Student: The target is a GGDEF domain-containing protein from Sulfolobaceae: MDGIKAGLLKLKEITQDVKVFRFEDQYTLVGIAKVGCRDKSKIVDAVLDEVYKHGDEFNLTILLLTRDSFEKIKDSLGEDITERVLAGSEEVL

The starting antibody Fv, with each chain numbered sequentially, is: VH: QVQLKQSGPGLVQPGGSLSITCTVSGFSLTSRNVHWVRQSPGKGLEWLGVIYYNGSTRYNTPFTSRLSINKDNSKSQVFFKMNSLQSNDTAIYYCARAWNILSYMFDYWGQGTLVTVSA VL: DIQMTQSPVILSVSPGERVSFSCRASQSVDYNLHWYQQRTNGSPRLLIKYIKYLQSGIPSRFSGSGSGTDFTLSINSVESEDIADYYCQQDSLYSATFGAGTKLELK

Where do they meet?

Tutor: The heavy chain covers target strands and loops around F23 to T28 and N59 to L63, reaching L77. The light chain lies along the target helix from K40 to Y52. All structures and binding effects here are computed, not measured.

Student: Heavy-chain W99, in CDR-H3, rests against target N59 and L60. Any binding penalty from W to L at position 99?

Tutor: Yes, a predicted penalty. Leucine keeps the backbone hydrogen bond to N59 but loses L60, which may explain it. Tryptophan stays.

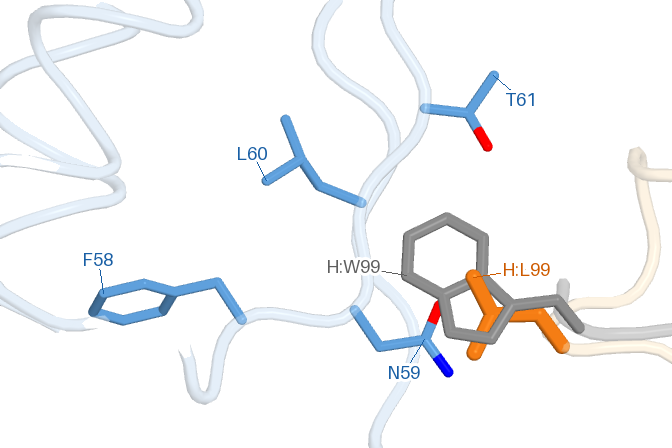
Heavy-chain W to L at position 99 near target N59 and L60, with the old side chain gray, the new orange and target residues blue. The close-ups each come from a single predicted structure, whose polar contacts are dashed; some don't hold up in repeat predictions, and the text doesn't count them.

Student: Heavy-chain N100 hydrogen-bonds to target N59 and T61, and light-chain framework K49 grazes target Y52. What's the verdict on N to W at position 100 with K to S at position 49?

Tutor: Very unfavourable, with much weaker predicted binding and no reliable placement on the target. Tryptophan may be too bulky, but either mutation could be responsible.

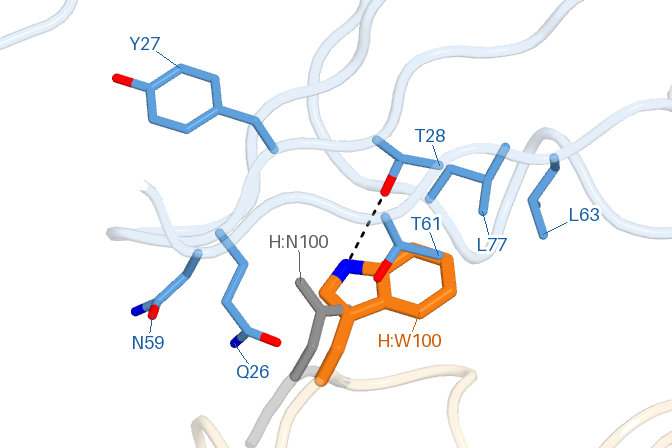
Heavy-chain N to W at position 100, near target N59 and T61.

Student: Heavy-chain L102 touches target T28, T61, L63 and L77. Suppose L to N at position 102 were present. Would this be a poorer binder?

Tutor: No, a better one, as modelled. Asparagine hydrogen-bonds to T28 and the L77 backbone, apparently satisfying polar groups that leucine cannot. This becomes the best design so far.

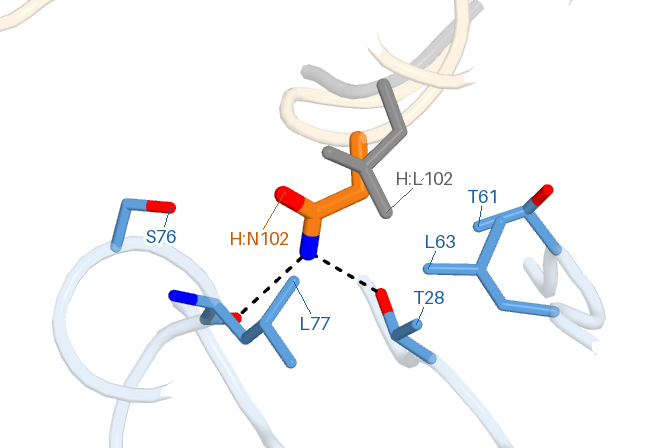
Heavy-chain L to N at position 102, near target T28 and L77.

Student: Light-chain Y31 and Y50 lie against the target helix and hydrogen-bond to target D45 and T61, respectively. Any penalty from Y to F at both positions?

Tutor: None predicted, and no bonus either. The hydrogen bonds go, while the rings still cover target V44, D45, L48 and T61, suggesting that packing matters more than the hydroxyls. The tyrosines stay.

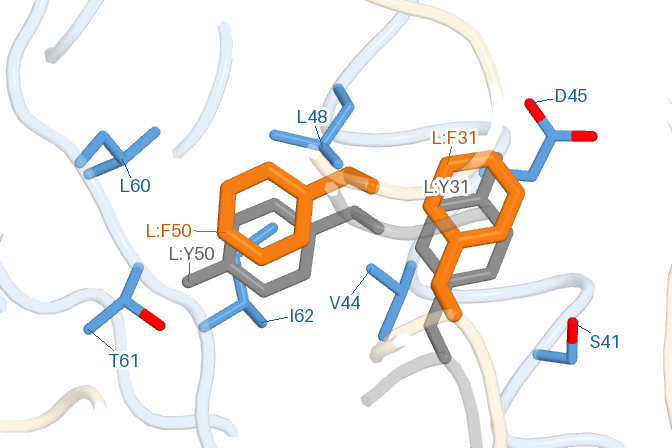
Light-chain Y to F at positions 31 and 50, near target D45, L48 and T61.

Student: Heavy-chain W99 still contacts target N59 and L60. What's the verdict on W to L at position 99, now alongside N102?

Tutor: Favourable: predicted binding improves. Leucine touches only N59, but heavy-chain N100 gains hydrogen bonds to target T61 and the N59 backbone, and heavy-chain R32 forms a salt bridge with target D25. Perhaps N102 lets the loop settle differently, reversing this mutation's effect. This is now the best design so far.

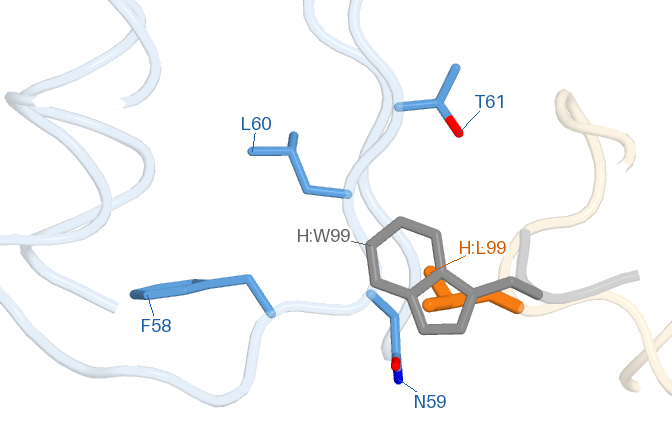
Heavy-chain W to L at position 99, near target N59 and T61.

Student: With heavy-chain L99 against target N59, would L to I at position 99 make a poorer binder?

Tutor: No, it's predicted to be about as good. Isoleucine only brushes target Q26, F58 and N59, so close packing here seems unnecessary. Leucine stays.

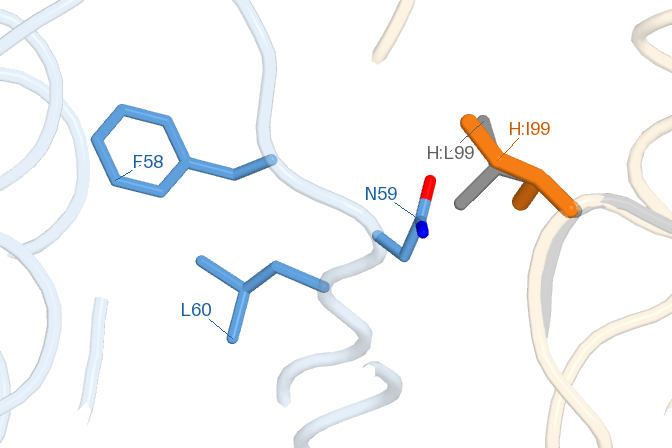
Heavy-chain L to I at position 99, near target F58 and N59.

Student: Heavy-chain N100 hydrogen-bonds to target T61 and the Y27 and N59 backbones. Any penalty from N to V at position 100?

Tutor: Yes, a large predicted penalty. Valine touches target Q26 and N59 to T61, but its side chain cannot hydrogen-bond. Heavy-chain N102 and S103 also lose bonds to target L77 and T61, so N100 probably organises the loop.

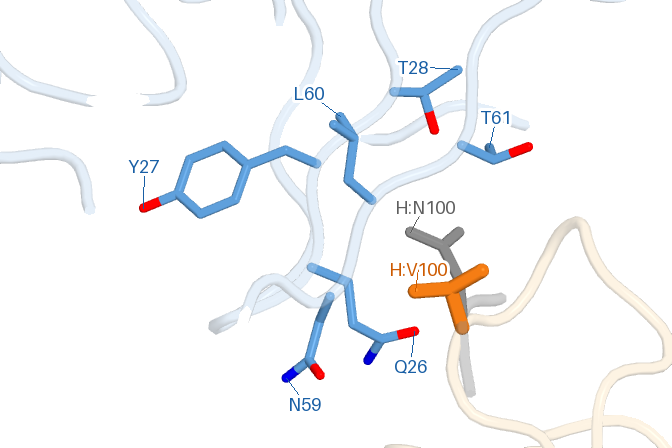
Heavy-chain N to V at position 100, near target Y27, N59 and T61.

Student: What's the verdict on replacing that same asparagine through heavy-chain N to H at position 100?

Tutor: Very unfavourable, with far weaker modelled binding. Histidine hydrogen-bonds to target T28 and the Y27 backbone, but not N59 or T61, and the same neighbouring bonds disappear. Asparagine's geometry seems to matter as well as its polarity.

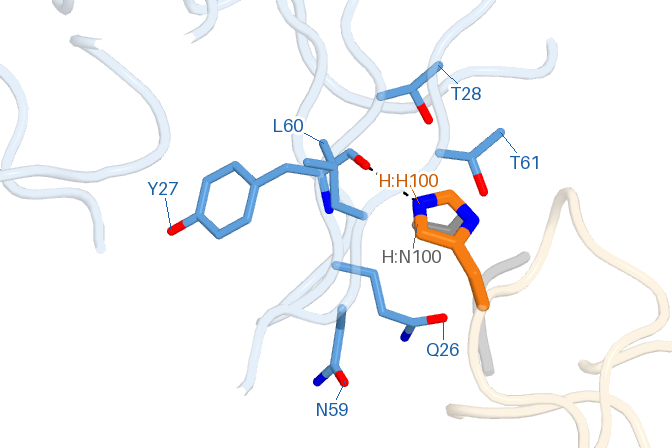
Heavy-chain N to H at position 100, near target Y27, T28 and T61.

Student: Heavy-chain N102 bonds to target T28 and the L77 backbone. Would N to D at position 102 make a poorer binder?

Tutor: Yes, a much poorer one in the prediction, with no dependable bound arrangement. Aspartate is similar in shape, but it lacks the amide's hydrogen-bond donor and probably puts a charge where none is compensated.

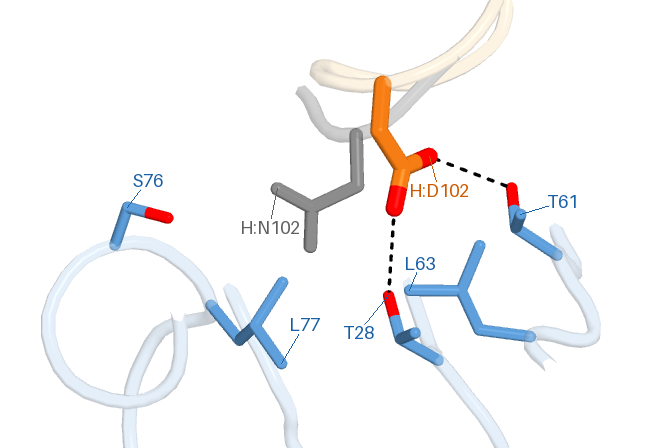
Heavy-chain N to D at position 102, near target T28 and L77.

Student: Light-chain D30 forms a salt bridge with target K40 and a backbone bond to S41, while light-chain S56 hydrogen-bonds to target E57. Any penalty from D to E at position 30 with S to H at position 56?

Tutor: None; it's a predicted bonus. Glutamate preserves those contacts, while histidine bonds to target D56 and lies against D56 and E57. Longer reach could help either, so the credit can't be divided. Both enter the best design so far.

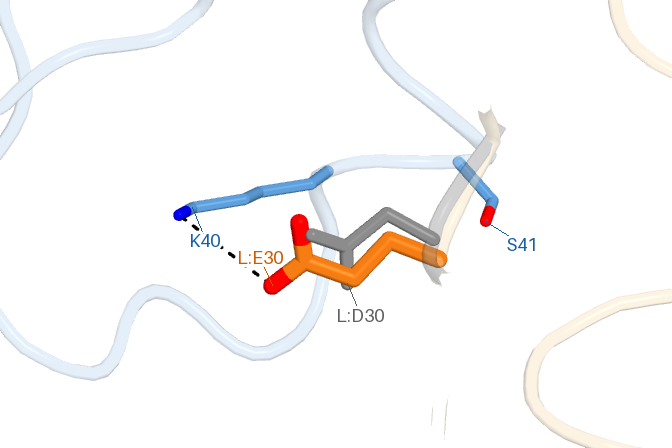
Light-chain D to E at position 30, near target K40 and S41.

Student: Back to heavy-chain L99, beside target N59. What's the verdict on L to F at position 99?

Tutor: Very unfavourable, with much weaker predicted binding. Phenylalanine adds a backbone bond to N59, but heavy-chain N100 loses its bonds to target T61 and the N59 backbone. With N102 present, an aromatic ring here seems to disturb its neighbour.

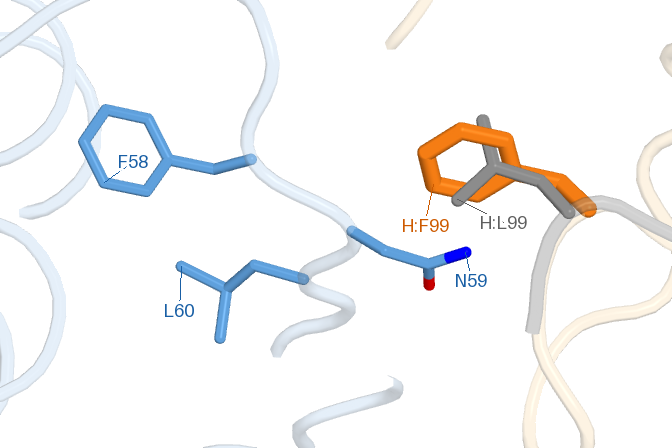
Heavy-chain L to F at position 99, near target N59 and L60.

Student: Light-chain Y53, in CDR-L2, hydrogen-bonds to target D45 and D49 and covers L48 and Y52. Would Y to L at position 53 make a poorer binder?

Tutor: Yes, a far poorer one is predicted, and the complex can't be placed with confidence. Leucine presumably leaves those aspartates without a polar partner at this position.

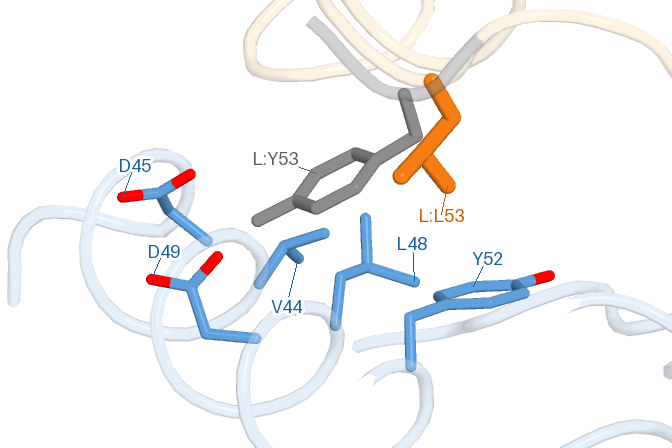
Light-chain Y to L at position 53, near target D45, L48 and D49.

Student: Any penalty from replacing that tyrosine through light-chain Y to R at position 53?

Tutor: None predicted, and no bonus either. Arginine forms salt bridges with target D45 and D49 and still covers L48 and Y52, apparently doing both of tyrosine's jobs. Light-chain K52 loses its bridge to D49, perhaps offsetting any gain. Tyrosine stays.

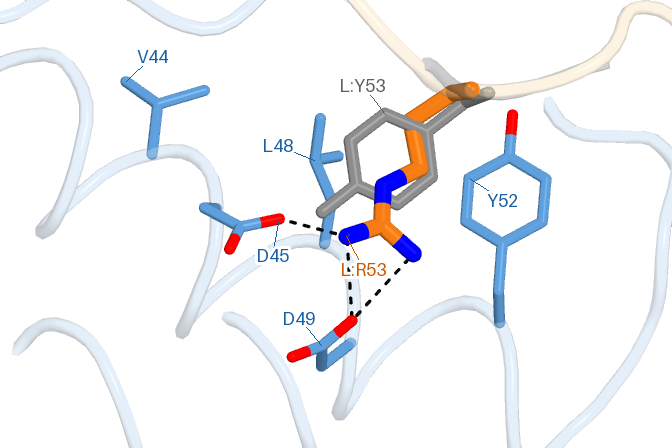
Light-chain Y to R at position 53, near target D45, D49 and Y52.

Student: Heavy-chain L99 touches target N59, and light-chain Y31 now touches target K40 and V44 and bonds to the I62 and L64 backbones. What's the verdict on L to F at position 99 with Y to R at position 31?

Tutor: Very unfavourable, with far weaker computed binding. Arginine trades those backbone bonds for a salt bridge with target D45, and heavy-chain N100 again lets go of target T61. The phenylalanine was already very costly alone, so arginine's own effect is unclear.

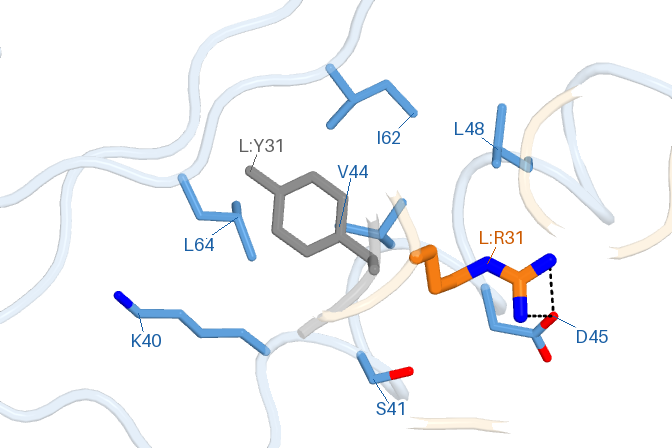
Light-chain Y to R at position 31, near target D45, I62 and L64.

Student: Heavy-chain S31, in CDR-H1, hydrogen-bonds to target E24 and, through its backbone, to Q26. Would S to A at position 31 make a poorer binder?

Tutor: No, about as good as before, as modelled. Alanine touches E24 and keeps the backbone bond, so the hydroxyl looks dispensable. Serine stays.

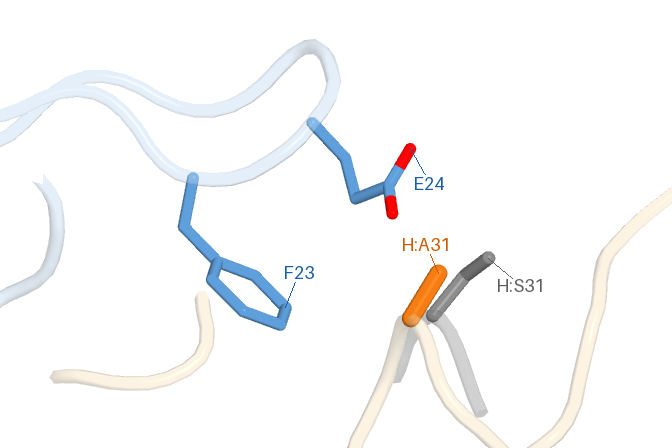
Heavy-chain S to A at position 31, near target F23 and E24.

Student: Take that serine again, plus light-chain Y94, which skims target I73. Any penalty from heavy-chain S to N at position 31 with light-chain Y to L at position 94?

Tutor: None predicted, and no bonus either. Asparagine touches target E24 and keeps the Q26 bond, while leucine makes no lasting contact. Both positions seem tolerant, and neither mutation is kept.

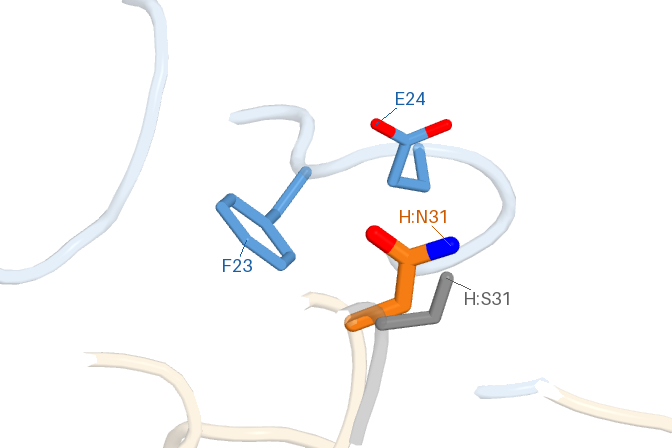
Heavy-chain S to N at position 31, near target F23 and E24.

Student: Heavy-chain S31 still bonds to target E24 and Q26, and light-chain Y53 to target D45 and D49. What's the verdict on S to I at position 31 with Y to L at position 53?

Tutor: Very unfavourable, with much weaker predicted binding and no trustworthy bound structure. The leucine alone did the same, so this mutant says little about isoleucine.

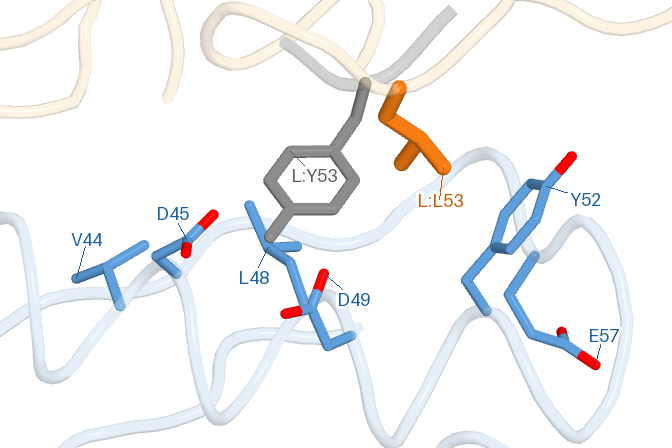
Light-chain Y to L at position 53, near target D45, D49 and Y52.

Student: Which design is best overall?

Tutor: The one carrying heavy-chain W to L at position 99 and L to N at position 102, with light-chain D to E at position 30 and S to H at position 56. It has a confidently modelled interface and is predicted to bind far better than the start.

Its sequence is: VH: QVQLKQSGPGLVQPGGSLSITCTVSGFSLTSRNVHWVRQSPGKGLEWLGVIYYNGSTRYNTPFTSRLSINKDNSKSQVFFKMNSLQSNDTAIYYCARALNINSYMFDYWGQGTLVTVSA VL: DIQMTQSPVILSVSPGERVSFSCRASQSVEYNLHWYQQRTNGSPRLLIKYIKYLQHGIPSRFSGSGSGTDFTLSINSVESEDIADYYCQQDSLYSATFGAGTKLELK

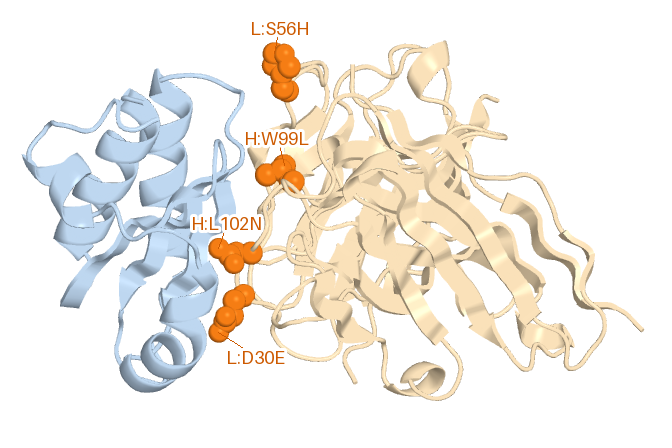
The final complex, with the target pale blue, the binder pale orange and side chains that differ from the start as orange spheres.

Student: So what does this target want?

Tutor: The predictions favour neutral amides at heavy-chain positions 100 and 102, hydrogen-bonding to target Y27, T28, N59, T61 and L77. Alongside them, heavy-chain position 99 suits leucine or isoleucine.

Light-chain position 53 needs to cover target L48 and Y52 while offering polar groups to D45 and D49, as tyrosine and arginine do. Light-chain positions 31 and 50 accept aromatic rings with or without hydroxyls, and E30 with H56 is favoured as a pair, facing target K40 and D56.

The predictions argue against valine or histidine at heavy-chain position 100, aspartate at 102, an aromatic at 99 once N102 is present, and leucine at light-chain position 53.